The target is a SUF system NifU family Fe-S cluster assembly protein from an Elusimicrobiota bacterium, possibly a single domain of it.

Target sequence: MGAFEEDLYRDVILDHFKNPRNKGVVNSPDIELTGANPFCGDEIQITAKLAGEKIQDLRINPNGCAISQASASMMAEALEGQSINEIKSRIQLFRNKMLSNGTDSWPEAMEDMESLEGVKKYPVRVKCAVLAWNTLSEGLAEYAIKGAGNKVALRHVEGE

Starting minibinder sequence: VIRFTRLGRRIARFYLRRMLRRKGINPRAVMPLVKDDEDLFKAMLRYLGPEEVRRIMELVRRV

Here is the predicted structure of the unmutated complex.
Amino acid sequence: MGAFEEDLYRDVILDHFKNPRNKGVVNSPDIELTGANPFCGDEIQITAKLAGEKIQDLRINPNGCAISQASASMMAEALEGQSINEIKSRIQLFRNKMLSNGTDSWPEAMEDMESLEGVKKYPVRVKCAVLAWNTLSEGLAEYAIKGAGNKVALRHVEGE
Amino acid sequence: VIRFTRLGRRIARFYLRRMLRRKGINPRAVMPLVKDDEDLFKAMLRYLGPEEVRRIMELVRRV
Repeated sequence: MGAFEEDLYRDVILDHFKNPRNKGVVNSPDIELTGANPFCGDEIQITAKLAGEKIQDLRINPNGCAISQASASMMAEALEGQSINEIKSRIQLFRNKMLSNGTDSWPEAMEDMESLEGVKKYPVRVKCAVLAWNTLSEGLAEYAIKGAGNKVALRHVEGE
Repeated sequence: VIRFTRLGRRIARFYLRRMLRRKGINPRAVMPLVKDDEDLFKAMLRYLGPEEVRRIMELVRRV
């Protein structure tokens, strides 16, 4: 990775950390999630409102390291307004890239996530990067089980 | 004809999106209309202005 790529990636992460997208909570959400990483103290609240098969409003409220907050911001930006199927696909892509050695290119809608690839060298930082995504993934799985029209509330705890 | 390298395009797109947010413009309103490098350069001129475009192009030339 060249010096210019590292500078860009640092700037992308800092921009998301300092200017988080979709920060806040959704009133009367269909999905209400909390996530925690007990090893580093990172926490996140995710709330979402659904309209049919799409996430109409997706808000994040992270508290933790810059990596976890930037990753949550990137997630909210990439997933808001998308269909549940597209969201599942993007979560799977992110997890493959960060937790496996997936070689697929990042689509333009997820181009900022390329900046997080550098944390793969540091297993603890990988857990920071995936907290929001794993939290949402678990919430969507529960939503599928309960069926449309049912509200989901759960707490996700990141493992070792 | 305006052409960016892959990294140059990433740099240009990042700073365009950042400026749109600073101006209160949701990047989702603009970025879908940016389909190639000429569209990207035109959007940079429109939203960043010539001084910022010059700064970014200087940075992009180095990659």

Every structure and binding outcome here is computed, not measured.

The first mutant changes the binder's Arg21 to Gln and Arg62 to Leu. In the starting design, our parent for now, Arg21 forms a salt bridge with target Glu77 and lies against the like-charged target Arg21, while Arg62 rests on target Phe4. The prediction is a large loss in affinity. No reliable pose emerges. Losing positive charge may hurt against this acidic surface, but the two substitutions cannot be separated.

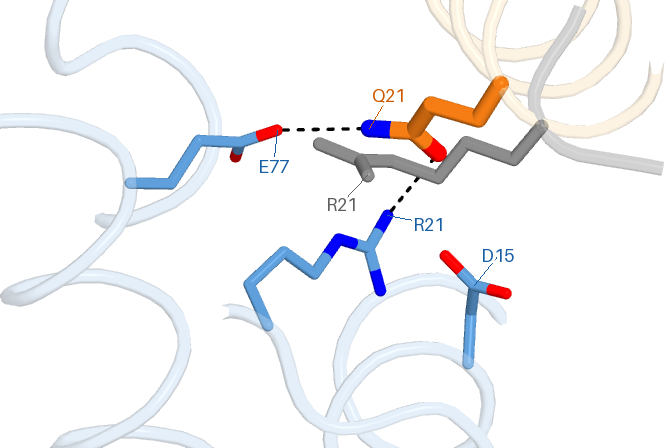
Arg21 to Gln near target Asp15, Arg21 and Glu77, with the old side chain gray, the new one orange and target residues blue. Only one of the repeated predictions is pictured each time, with dashes for its possible hydrogen bonds; the discussion ignores those that don't recur across predictions.

Next come Met19 to Leu and Leu33 to Lys, at positions in helices 1 and 2 with no steady target contact. Of parent and mutant, the better predicted binder is the mutant, which becomes the parent. Neither new residue engages the target, but binder Arg18 gains a salt bridge to target Asp15. The benefit may be indirect, through helix packing or overall charge.

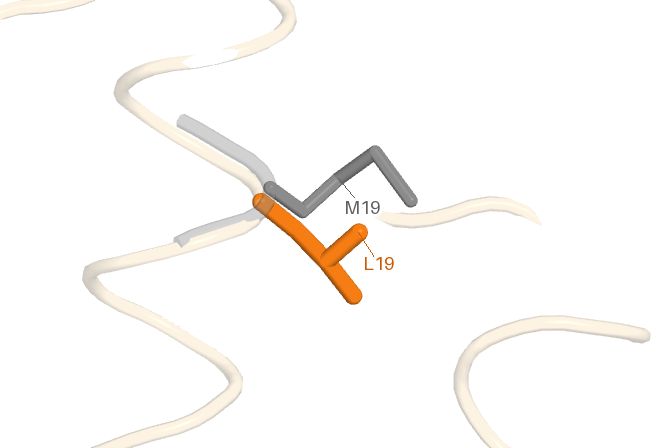
Met19 to Leu, with no target residue close enough to draw.

Now take Arg10 to Met and Arg28 to Tyr. Arg10, in helix 1, bridges to target Glu111 and Glu114, and also packs against Glu111 and hydrogen-bonds to its backbone. Arg28, in helix 2, bonds to the backbone of target Glu77 and pairs with Glu80. Relative to the parent, the modelled association is much weaker. The binder has no convincing placement, plausibly because neutral side chains cannot replace those salt bridges.

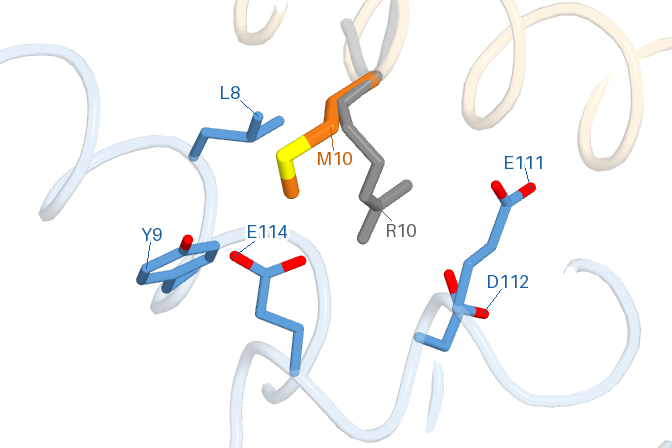
Arg10 to Met among target Tyr9, Glu111, Asp112 and Glu114.

Consider Leu7 to Asn with Arg17 to Lys. Leu7 packs on target Phe4 and Glu5, and Arg17 pairs with target Glu111 and Asp112. This mutant shows a steep drop in computed affinity. Lys17 keeps both bridges, but Asn7 leaves Phe4 and hydrogen-bonds to Glu5. Binder Arg10 abandons Glu111 for target Glu5 and Tyr9, a rearrangement that may explain the cost.

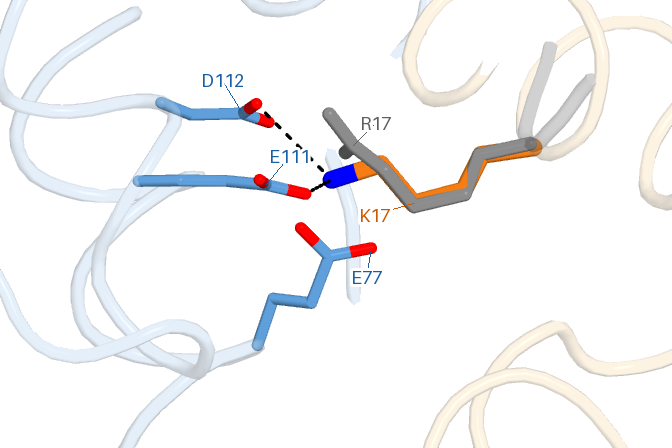
Arg17 to Lys beside target Glu77, Glu111 and Asp112.

Another mutant combines Arg18 to His and Arg21 to Lys. Arg18 packs and pairs with target Asp15, while Arg21 reaches target Glu77 and Arg21. The parent is by far the better predicted binder. The mutant's pose is uncertain. Histidine is mostly neutral and lysine offers fewer hydrogen bonds than arginine, so either could loosen this end of helix 1.

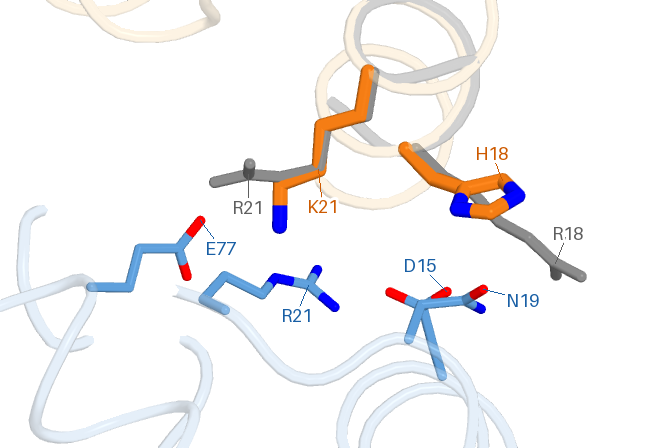
Arg18 to His and Arg21 to Lys, laid onto the parent's pose, near target Asp15, Arg21 and Glu77.

Arg10 to Leu and Arg13 to Gln alter neighboring turns of helix 1. Arg10 holds target Glu111 and Glu114, and Arg13 packs and pairs with target Glu108 and Glu111. The substitutions greatly weaken the predicted association. No dependable pose remains, probably because this acidic cluster loses two positive partners at once.

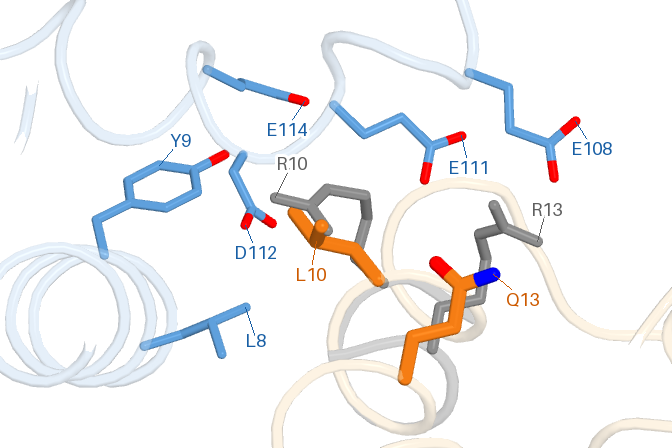
Arg10 to Leu and Arg13 to Gln facing target Glu108, Glu111 and Glu114.

Now pair Arg10 to Glu with Phe14 to His. Arg10 serves the same glutamates, while Phe14 lies across target Leu8, Asp11, Val12 and Asp15. Computed affinity falls sharply. The model finds no trustworthy arrangement. We can infer that Glu10 repels the acids and that a polar ring suits Leu8 and Val12 poorly.

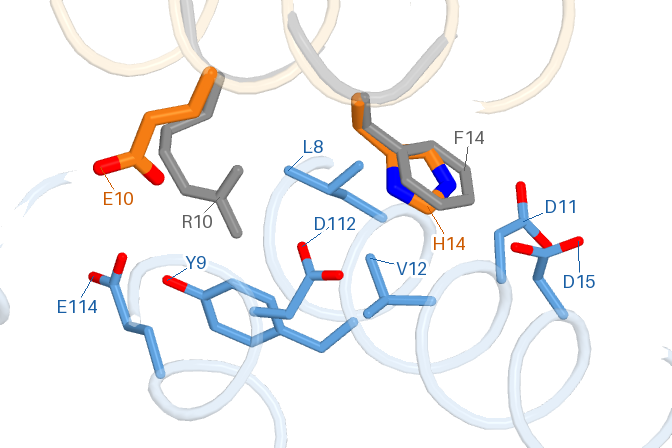
Arg10 to Glu and Phe14 to His, laid onto the parent's pose, near target Leu8, Val12, Asp112 and Glu114.

Arg10 to Glu also appears alongside Ile11 to Val, which shortens a side chain resting on target Leu8. Of the two designs, the parent is predicted to bind much better. Again the placement is unresolved. Charge reversal is the likelier cause, though valine is never tested alone.

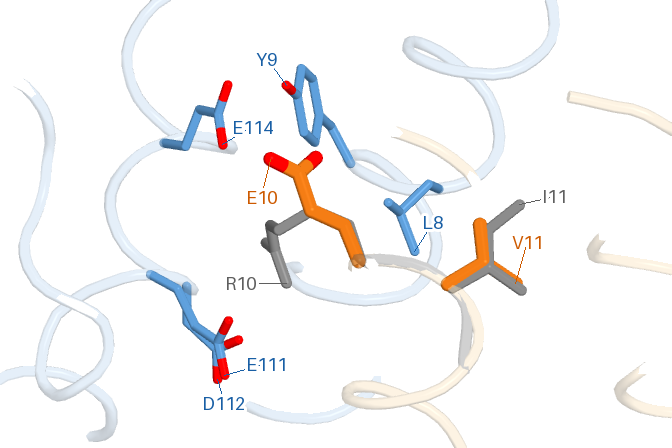
Arg10 to Glu and Ile11 to Val, laid onto the parent's pose, near target Leu8, Glu111 and Glu114.

Take Phe14 to Asn with Val34 to Arg. Phe14 covers the patch around target Leu8 and Val12, whereas Val34, in a loop, only grazes target Glu108. The modelled association weakens severely. There is no credible pose to inspect, but a small amide would be expected to cover that patch poorly.

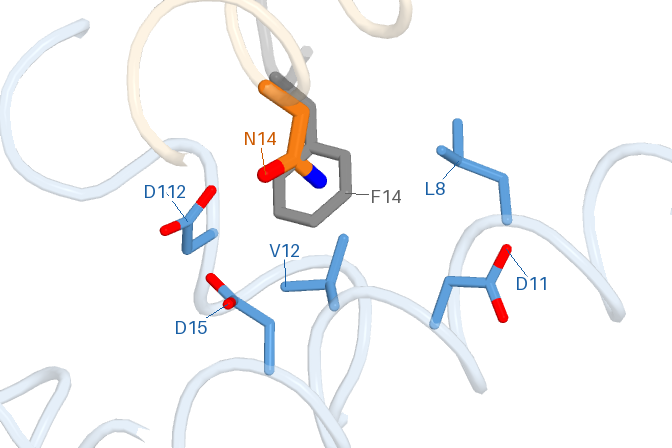
Phe14 to Asn over target Leu8, Asp11, Val12 and Asp15.

The next mutant carries Leu7 to Val and Arg10 to Phe, replacing the contacts with target Phe4 and Glu5 and with Glu111 and Glu114, respectively. Predicted affinity is about unchanged, and the parent stays. Val7 packs on target Glu5 and Tyr9, and Phe10 spreads over target Tyr9, Val12, Asp112, Glu114 and Ser115. Binder Leu59 gains target Phe4 and Leu8, while binder Phe14 and Tyr15 lose some contacts. New packing apparently offsets the lost salt bridges, so position 10 need not always be charged.

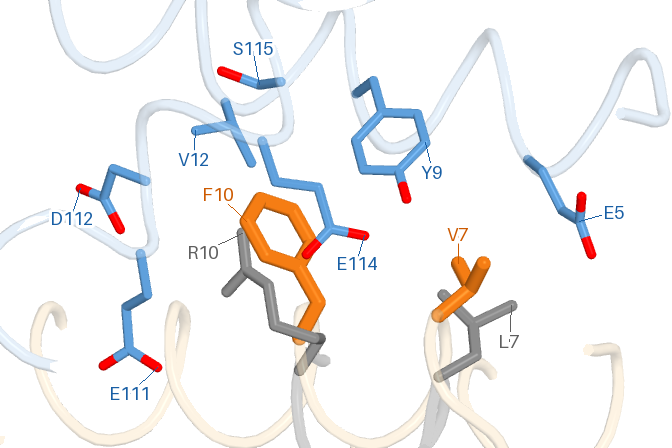
Leu7 to Val and Arg10 to Phe near target Glu5, Tyr9, Val12 and Glu114.

Arg10 to Lys and Arg13 to Lys both preserve charge where the arginines grip target Glu108, Glu111 and Glu114. The comparison strongly favors the parent as the predicted binder. Lys10 pairs with target Glu5 and Glu114, and Lys13 only with Glu111. The packing and backbone hydrogen bond are gone, suggesting that arginine's flat guanidinium group supplies more than charge.

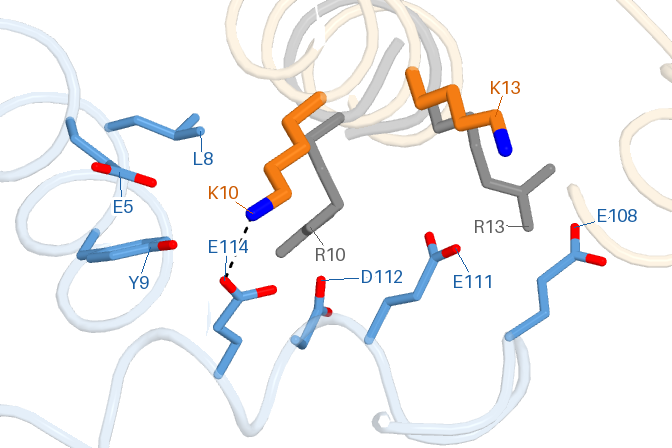
Arg10 to Lys and Arg13 to Lys among target Glu5, Glu108, Glu111 and Glu114.

Now combine Arg17 to Lys and Arg18 to His. The old residues pair with target Glu111 and Asp112, and with target Asp15, respectively. The computed association is far weaker. Lys17 retains its bridges, but His18 scarcely reaches Asp15, which pairs with binder Arg21 instead. Reduced contact at position 18 may matter, although Lys17 also appeared in an earlier weakened mutant.

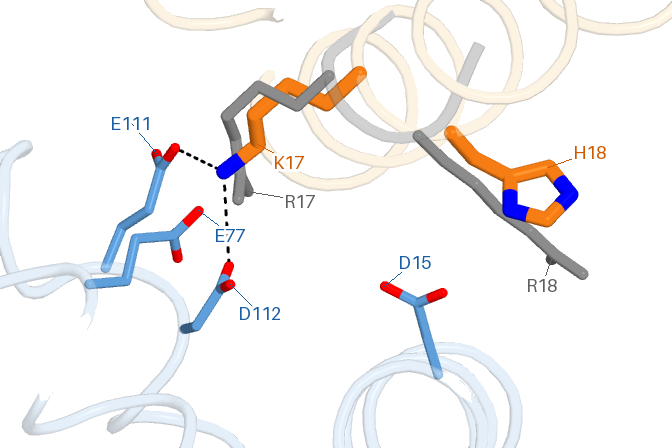
Arg17 to Lys and Arg18 to His near target Asp15, Glu111 and Asp112.

Arg18 to Lys comes with Asp36 to Asn. Arg18 pairs with target Asp15, and Asp36 sits in a loop without lasting target contact. The prediction is a gain in affinity, making this the parent. Lys18 packs on Asp15 without the salt bridge, and Asn36 stays clear of the target. The contacts do not explain the gain, though removing a negative charge may help.

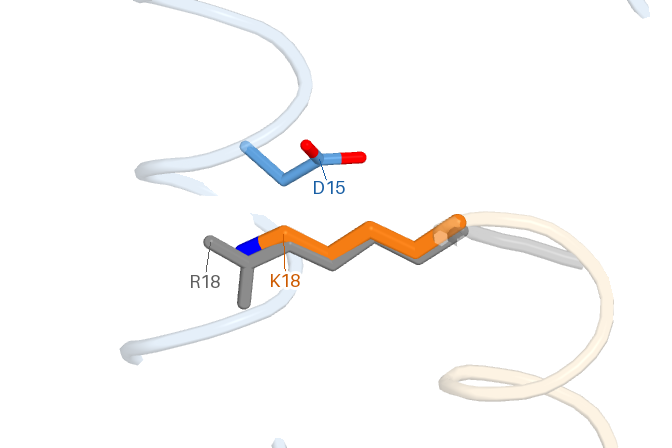
Arg18 to Lys beside target Asp15.

Consider Phe14 to Val and Arg21 to Tyr. Phe14 spans target Leu8, Asp11, Val12 and Asp15, while Arg21 meets target Glu77 and Arg21. The parent is the far stronger predicted binder. Val14 reaches only Leu8 and Val12. Tyr21 packs on target Arg21 and bonds to the backbone of target Pro20, but loses Glu77. Less coverage and a missing salt bridge could both contribute.

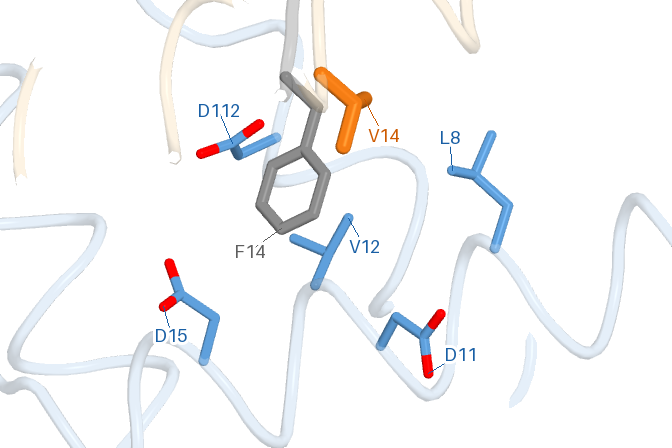
Phe14 to Val over target Leu8, Asp11, Val12 and Asp15.

Leu7 to Lys and Arg17 to Leu exchange nonpolar and charged character. Leu7 rests on target Phe4 and Glu5, and Arg17 pairs with target Glu111 and Asp112. The modelled association is greatly weakened. No pose is well defined. Net charge is unchanged, so where the charge sits seems to matter.

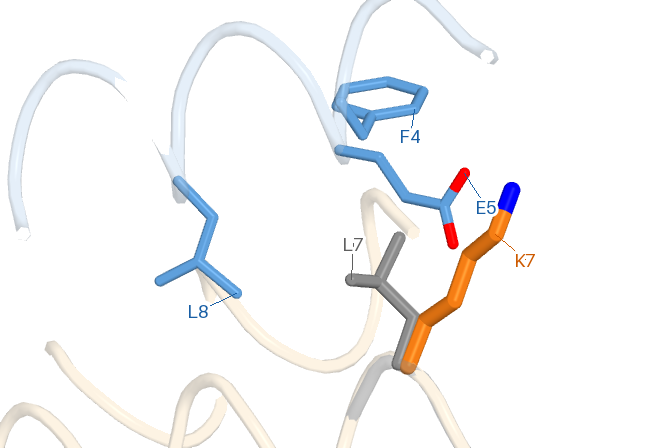
Leu7 to Lys, laid onto the parent's pose, near target Phe4, Glu5 and Leu8.

In helix 2, take Arg28 to Lys and Pro32 to Arg. Arg28 hydrogen-bonds to the backbone of target Glu77, and Pro32 has no regular partner on the target. Computed affinity rises, and the mutant becomes the parent. Lys28 keeps the bond and adds packing on Glu77, while Arg32 makes no steady contact. That packing, the added charge or relief from a helical proline could each help.

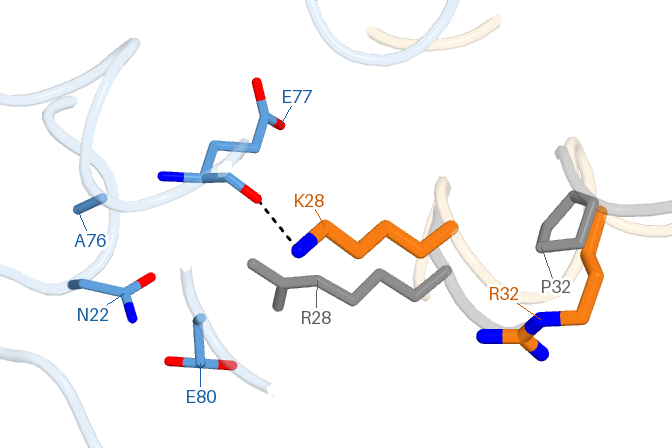
Arg28 to Lys and Pro32 to Arg, with target Asn22, Ala76, Glu77 and Glu80.

Next are Arg13 to Lys and Lys28 to Glu. Arg13 packs and pairs with target Glu108 and Glu111, and Lys28 holds target Glu77. The better predicted binder, by a wide margin, is the parent. Lys13 keeps the bridges without the packing, Glu28 sits near the like-charged Glu77, and binder Arg17 loses its bridges to target Glu111 and Asp112. Repulsion may be shifting the interface.

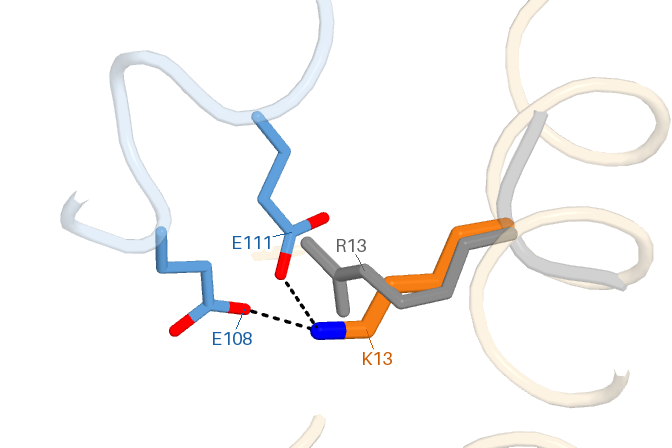
Arg13 to Lys facing target Glu108 and Glu111.

Arg10 to Lys and Ile11 to Asn replace residues that contact target Glu111 and Glu114, and target Leu8, respectively. The predicted association weakens greatly. The pose is unreliable, perhaps because lysine grips less fully and asparagine is a poor partner for leucine.

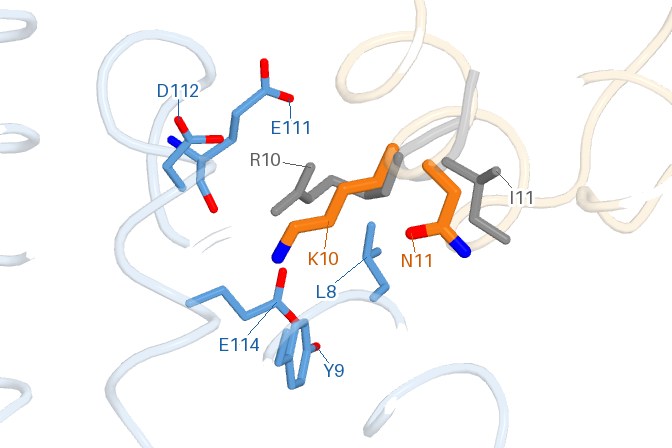
Arg10 to Lys and Ile11 to Asn, laid onto the parent's pose, near target Leu8, Glu111 and Glu114.

The best design overall carries Arg18 to Lys, Met19 to Leu, Arg28 to Lys, Pro32 to Arg, Leu33 to Lys and Asp36 to Asn. It is predicted to bind far better than the start, with a confidently modelled interface.

Final sequence: VIRFTRLGRRIARFYLRKLLRRKGINPKAVMRKVKNDEDLFKAMLRYLGPEEVRRIMELVRRV

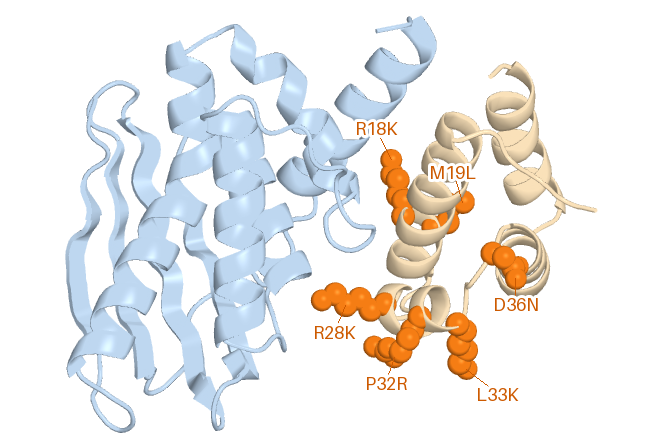
The final complex, with the target pale blue, the binder pale orange and side chains that differ from the start as orange spheres.

The predictions favor a positively charged binder whose first helix carries most of the interface, although paired substitutions leave individual contributions uncertain. Binder arginines at 6, 10, 13, 17 and 21 meet target Glu5, Asp15, Glu77, Glu108, Glu111, Asp112 and Glu114. Lysine suits positions 18 and 28, against target Asp15 and Glu77. Nonpolar Leu7, Ile11 and Phe14 cover target Phe4, Leu8 and Val12, supported by binder Arg62 and Val63 on Phe4 and by binder Tyr15 bonding to target Asp11.

The predictions argue against acids at 10 or 28, histidine at 18, polar residues at 7 or 11, and smaller side chains at 14. They also discourage replacing arginine at 10, 13, 17 or 21, even with lysine. Phenylalanine at 10, together with valine at 7, is the tolerated exception. Each computed gain includes added net positive charge at a position outside the direct contacts, while that arginine and nonpolar core stays intact.